The target was an RloB domain-containing protein from Serratia, and the sequence used may represent a single domain of it. The site comprised helical surfaces and adjoining loops, where a small hydrophobic patch lay among polar and charged side chains, many of them basic.

The target sequence was: MSKKIRKLRVVNKTFLIVCEGVSDKKFLERIKRFTVQRDGGLRVTVDESGGGGPRGVLNRAINYPGQFDRKYMFIDSDIAITQEVAKISQRKNIQIIQSKPFCLEGLLLKSKGFAKEIRDSQHAKQEMRDLYNLDLVITERWYEEHLTQEFFLSVIDDERNPSSRIFAEIRGMFIL

The starting design, a 64-residue minibinder, was: MSEREREALENLQDLDELYREEGPSMTPAEYAEWLQFYADSAANLARVRAEDRRRRRAGGDDDQ

In silico complex, binder last:
Amino acid sequence: MSKKIRKLRVVNKTFLIVCEGVSDKKFLERIKRFTVQRDGGLRVTVDESGGGGPRGVLNRAINYPGQFDRKYMFIDSDIAITQEVAKISQRKNIQIIQSKPFCLEGLLLKSKGFAKEIRDSQHAKQEMRDLYNLDLVITERWYEEHLTQEFFLSVIDDERNPSSRIFAEIRGMFIL
Amino acid sequence: MSEREREALENLQDLDELYREEGPSMTPAEYAEWLQFYADSAANLARVRAEDRRRRRAGGDDDQ
Repeated sequence: MSKKIRKLRVVNKTFLIVCEGVSDKKFLERIKRFTVQRDGGLRVTVDESGGGGPRGVLNRAINYPGQFDRKYMFIDSDIAITQEVAKISQRKNIQIIQSKPFCLEGLLLKSKGFAKEIRDSQHAKQEMRDLYNLDLVITERWYEEHLTQEFFLSVIDDERNPSSRIFAEIRGMFIL
Repeated sequence: MSEREREALENLQDLDELYREEGPSMTPAEYAEWLQFYADSAANLARVRAEDRRRRRAGGDDDQ
């Protein structure tokens, strides 16, 4: 059969991102939806560890079935990364990206211009719930309304935004 | 051997190598954490081997 049936595409690359929980997964899936093009040669798998902190996330990543060209951990910054997590992730070539301050909710609040000091993860989560009238976690509907491609790129392009650098790192998980 | 089994074995080998390199200097807490990673990876290997055995039975193919 002729070569044009195969299309002139690069070999598909596959990335794995393991995060801590459902809200993190919904965040990453939202970004995946507007960043990853179907015929762009990249597939991104997003999964959550369901608990266990940085160790639980790393354990899921190192034992995740399949071959991946890149592996990432997307984790909160309120729990210290132990030397063993750092050494194992480095040995297994797994890159760690952390939401700051403290957690995803902190990152999102600062991205949207929240001016008050965030004291810890619980404070960030409570402010997020209060500001947006959420029950427990950030919903898929919230991400659809508030985390548009335009907003995401505007944060990256605005170096004065406290979340700009981390949003750029996050975007890097979804591009070749 | 399946690619999944090879990967699972490589994870254990990497953890073994880390222990050979770092073990003499590990604190008890560091060792306990390393042991948890090792135990979890060993359980994963056992799971992968069980899945591979099921696949071979379902496929009816006994050759290498």

All structures and effects described here were predicted, and none rests on a binding measurement. The binder met the site with its first two helices. Each candidate was made from, and compared with, the best design up to that point, termed the parent sequence.

The edit N44->S, in the binder's second helix, left computed binding essentially unchanged and was not kept. Serine lay against target N63 as asparagine had, suggesting that either small polar side chain could serve there.

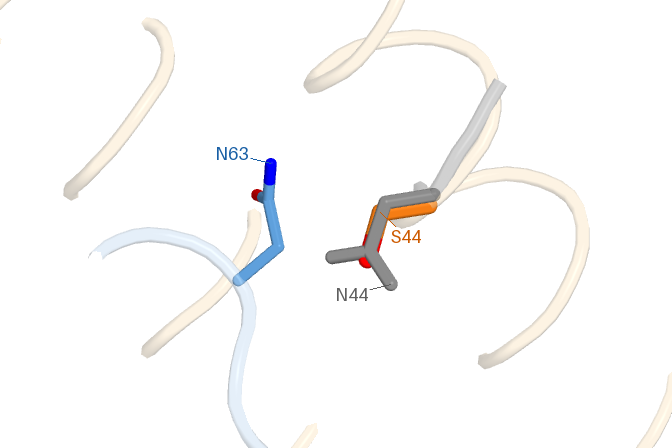
N44->S beside target N63, with the old side chain in gray, the new one in orange and the target in blue. Throughout, dashed lines are the polar contacts of just the one model drawn; the text goes by what most predictions agree on, which may be fewer bonds.

With E33->D, also in the second helix, predicted affinity was far lower. The glutamate had hydrogen-bonded to target T82 and rested against T82 and E84, whereas the variant could not be placed reliably. Aspartate keeps the charge but is one methylene shorter, so reach was probably important.

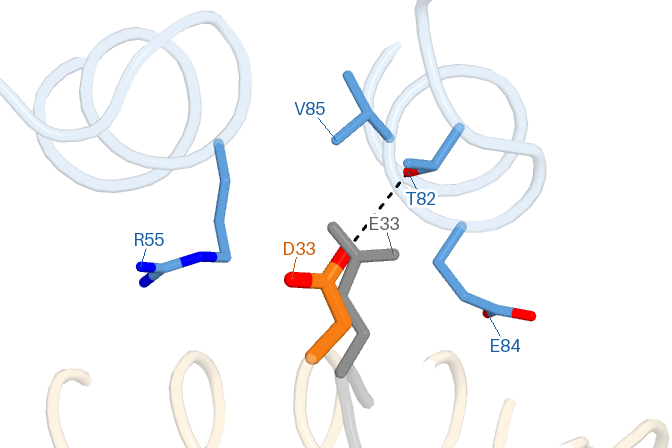
E33->D with target R55, T82, E84 and V85.

Computed binding went down for R4->M/N44->L. In the parent sequence, R4 of the first helix grazed target P65 and N44 lay against target N63. The candidate had no dependable pose, and the loss could not be assigned to either edit alone.

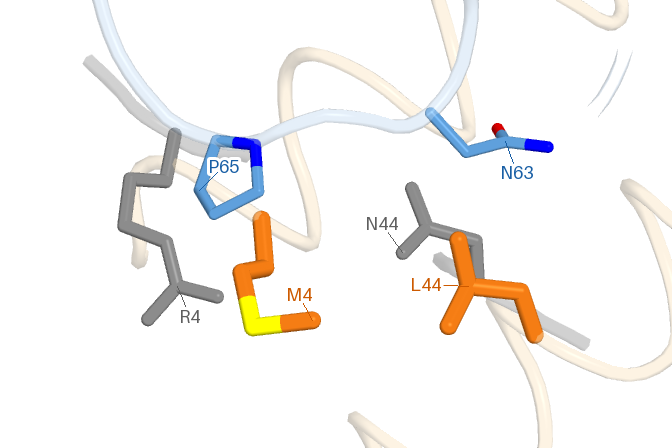
R4->M/N44->L with target P65 and N63.

N11->E, in the first helix, lowered predicted affinity sharply. The asparagine had formed hydrogen bonds with the target's I62 backbone and with N63 and K92; after the edit, the binder's position was uncertain. An amide can donate a hydrogen bond to a backbone carbonyl and a carboxylate cannot, which may explain the loss despite the nearby lysine.

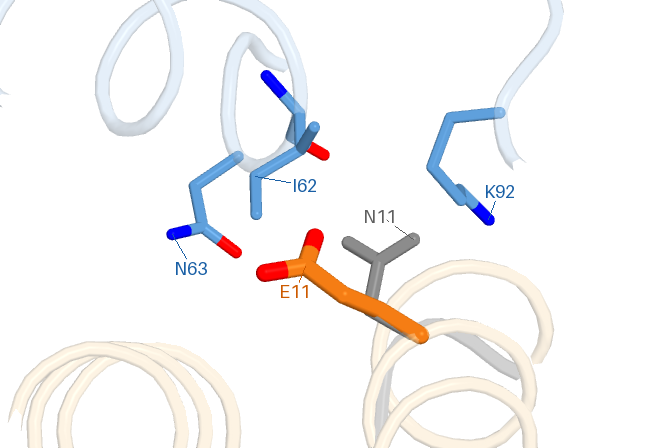
N11->E, laid onto the earlier design's pose, with target I62, N63 and K92.

Predicted affinity held steady after E17->D. Shortening this first-helix side chain reduced a salt bridge with target R91 to a glancing contact, which suggested that the bridge contributed little. The starting design remained the parent sequence.

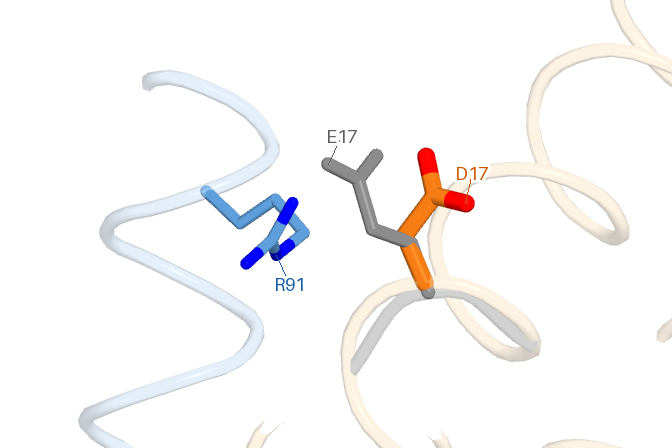
E17->D beside target R91.

With E7->Q, computed binding went up, and the candidate became the parent sequence. The first-helix glutamate had hydrogen-bonded to target Q67, while glutamine instead bonded to the backbone of Y64 and G66 along the same stretch. Binder E33 also gained contact with target R55. The amide, able both to donate and to accept hydrogen bonds, plausibly suited the exposed loop backbone better.

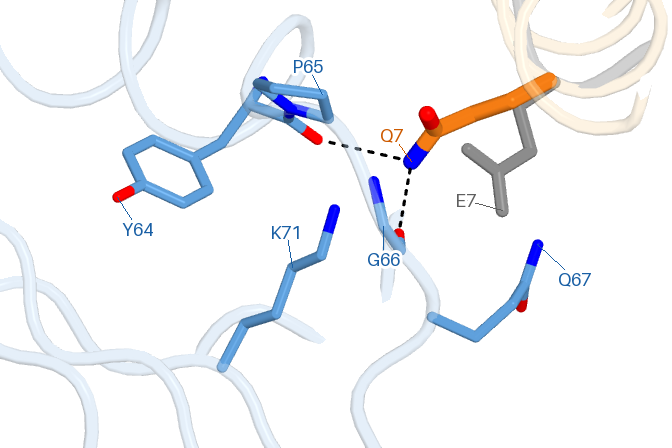
E7->Q with target Y64, P65, G66, Q67 and K71.

E33->V sent computed binding far down. The glutamate had touched target R55, T82 and E84 and hydrogen-bonded to T82, but no convincing complex emerged with valine. Taken with the aspartate result, this pointed to a need for a polar group on a long side chain.

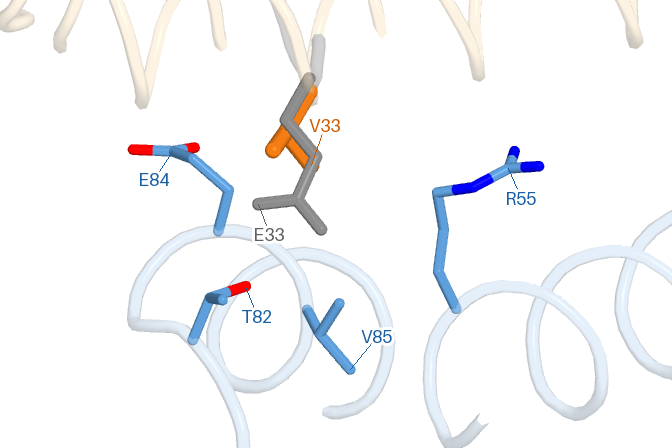
E33->V among target R55, T82, E84 and V85.

The candidate carrying L15->R had much lower predicted affinity. Leucine, on the first helix, had packed against target I88, and the arginine variant found no well-defined placement. A long cation was probably ill suited to a hydrophobic contact bordered by the target's own positive charges.

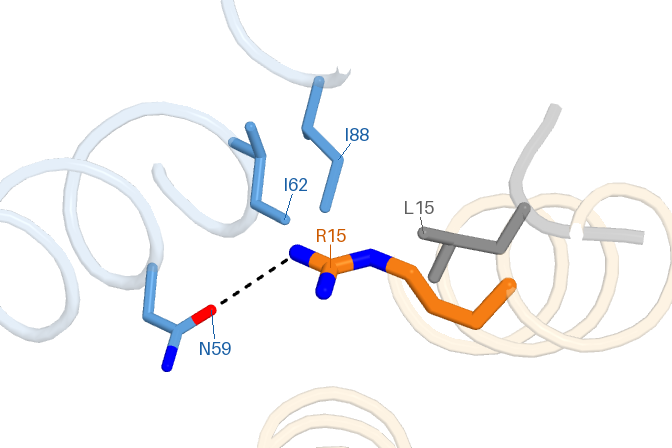
L15->R with target N59, I62 and I88.

For E21->I, late in the first helix, computed binding fell steeply. The salt bridge to target R91 gave way to a faint contact, and binder E17 lost its bridge to the same arginine. Removing one carboxylate thus appeared to disturb the wider charge pairing around R91.

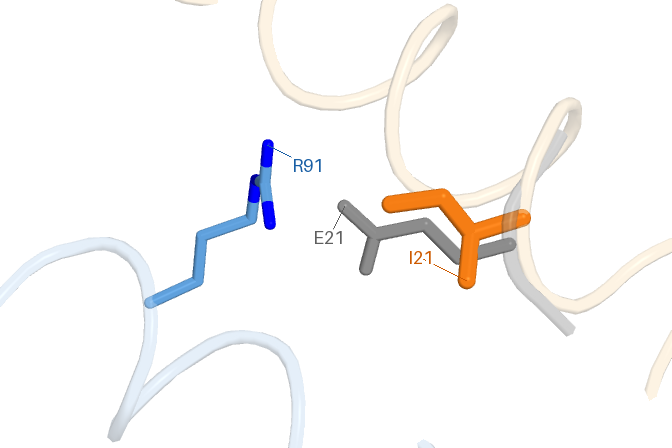
E21->I beside target R91.

F37->L made predicted affinity far lower. From the second helix, the phenylalanine had spanned target R55, L58, N59, V85 and I88, of which leucine retained only R55. Elsewhere, binder Q7 lost its hydrogen bond to the target G66 backbone, while N11 gained packing against target I62 and N44 a hydrogen bond to target N63. These gains seemingly could not replace an aromatic ring broad enough to cover the hydrophobic patch.

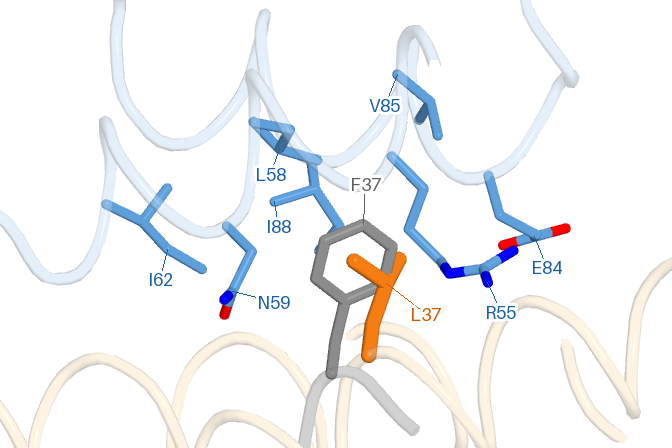
F37->L with target R55, L58, N59, I62, E84, V85 and I88.

Predicted affinity was higher with R4->L/E30->S, and both edits were carried forward. Leucine sat against target P65, as arginine did in the parent sequence. On the second helix, serine preserved the contact with target E84 while removing a negative charge close to it. Relief of that repulsion was a reasonable explanation, although neither edit was tested alone.

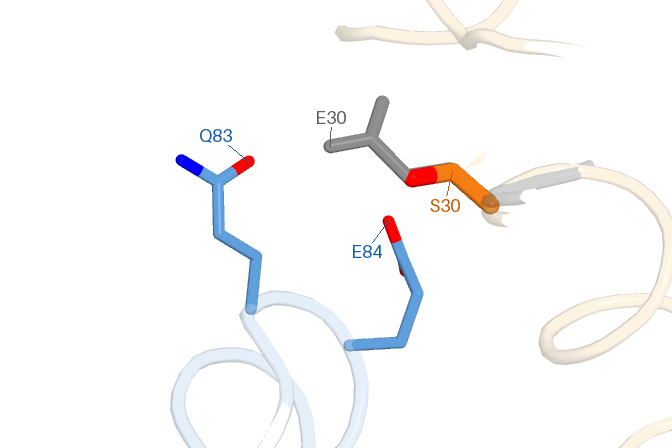
E30->S with target Q83 and E84.

L4->Q made no appreciable difference to computed binding, so leucine stayed. Glutamine only brushed target P65, implying that close packing against this proline mattered little.

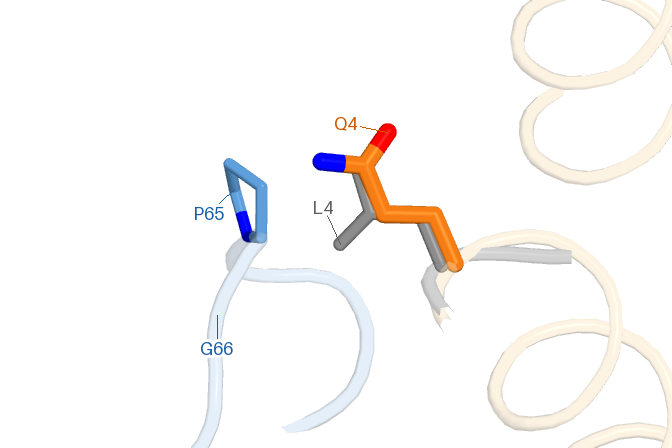
L4->Q near target P65 and G66.

After D14->L, predicted affinity was about the same, and the edit was not adopted. The first-helix aspartate had made a salt bridge with target K92, whereas leucine lay against both R91 and K92. Binder Q7 regained a hydrogen bond to the target Y64 backbone, but E17 lost its bridge to target R91 and S30 its contact with target E84. The new contacts may have roughly offset the lost ones.

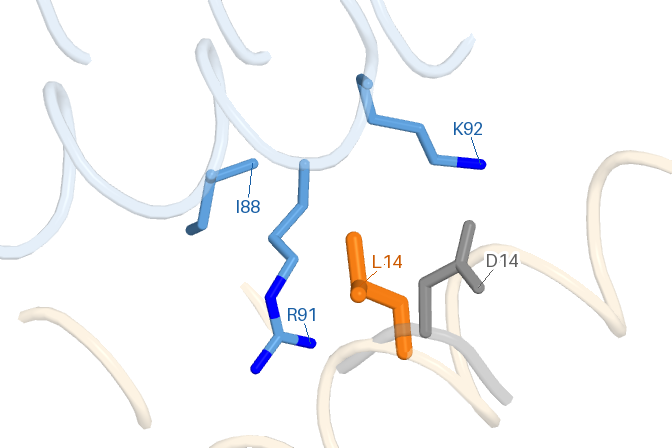
D14->L with target I88, R91 and K92.

E17->D, now made in the updated parent sequence, again left computed binding level and was set aside. As before, aspartate scarcely reached target R91, supporting the view that this particular salt bridge was dispensable.

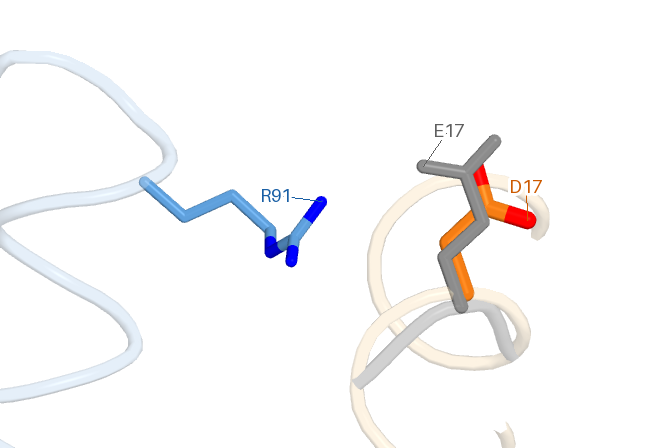
E17->D and target R91.

Computed binding dropped a long way with E21->M. Methionine lost the salt bridge to target R91 and made no consistent contact in its place. Since both a branched and a flexible hydrophobic residue had fared poorly here, the missing charge was the likely cause.

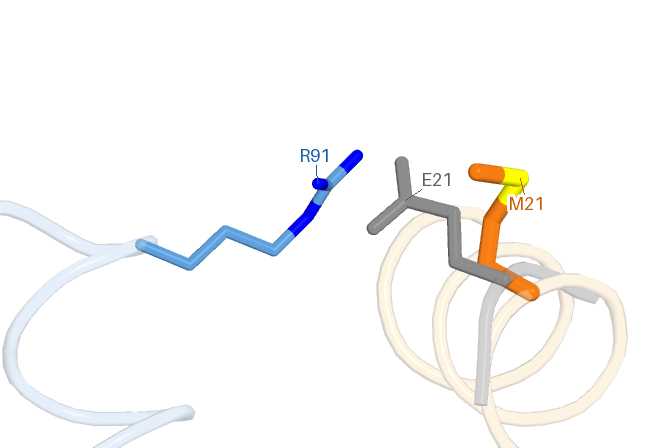
E21->M next to target R91.

D40->N raised predicted affinity and entered the parent sequence. This second-helix position kept its hydrogen bond and packing with target N59 but gave up a salt bridge to target R55, so the contacts did not account for the gain. One possibility is that a neutral amide costs less to withdraw from water than a carboxylate.

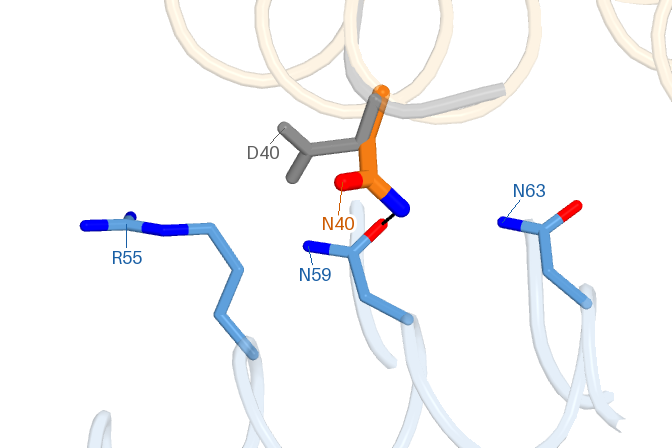
D40->N with target R55, N59 and N63.

At the neighbouring position, S41->V moved computed binding up and was retained. Serine had hydrogen-bonded to target N63, while valine made only light contact with I62 and N63. Those contacts offered no clear explanation, though a nonpolar side chain may have been better suited to the edge of the hydrophobic patch.

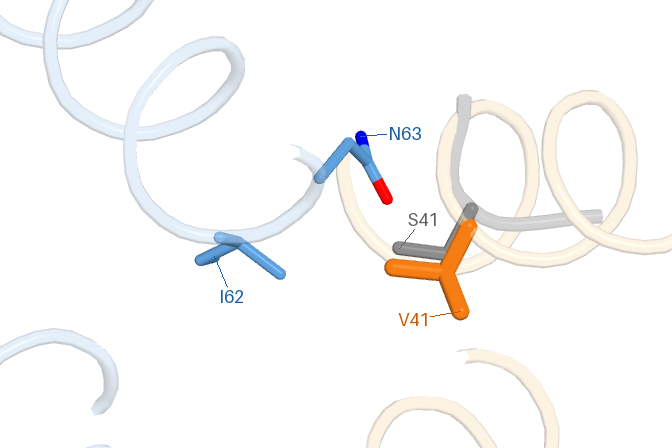
S41->V with target I62 and N63.

This last candidate was the best overall. It carried R4->L/E7->Q/E30->S/D40->N/S41->V, its predicted affinity was far higher than that of the starting design, and its interface was modelled with confidence.

The final sequence was: MSELERQALENLQDLDELYREEGPSMTPASYAEWLQFYANVAANLARVRAEDRRRRRAGGDDDQ

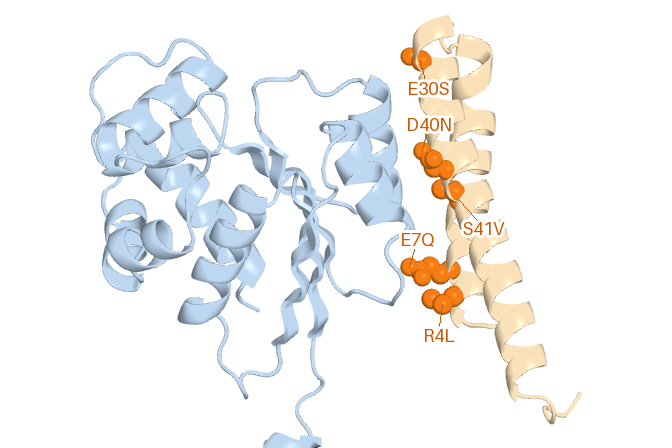
The final complex, with the target in pale blue, the binder in pale orange and the side chains that differ from the start as orange spheres.

Overall, the predictions favored a binder with a hydrophobic centre: an aromatic F37 across target L58, I62, V85 and I88, supported by L15 against I88. Around it, they favored a long acidic E33 reaching target T82, an acidic E21 paired with target R91, and amides at N11 and Q7 for the target backbone at I62 and G66. Neutral N40 and nonpolar V41 were also preferred, as was the combination of L4 with an uncharged S30 beside target E84. Binder L18 and E22 contacted target I88 and K87, respectively, but were never varied, while binder positions 4, 14, 17 and 44 each tolerated at least one substitution.

The changes to avoid, on these predictions, were replacing the ring at binder position 37 with a smaller side chain, shortening residue 33, making residue 21 hydrophobic, and placing an acid at 11 or a base at 15. Salt bridges had to be judged individually, since those from binder positions 14, 17 and 40 could be given up without lowering computed binding, whereas both edits that removed the bridge from E21 lowered it greatly.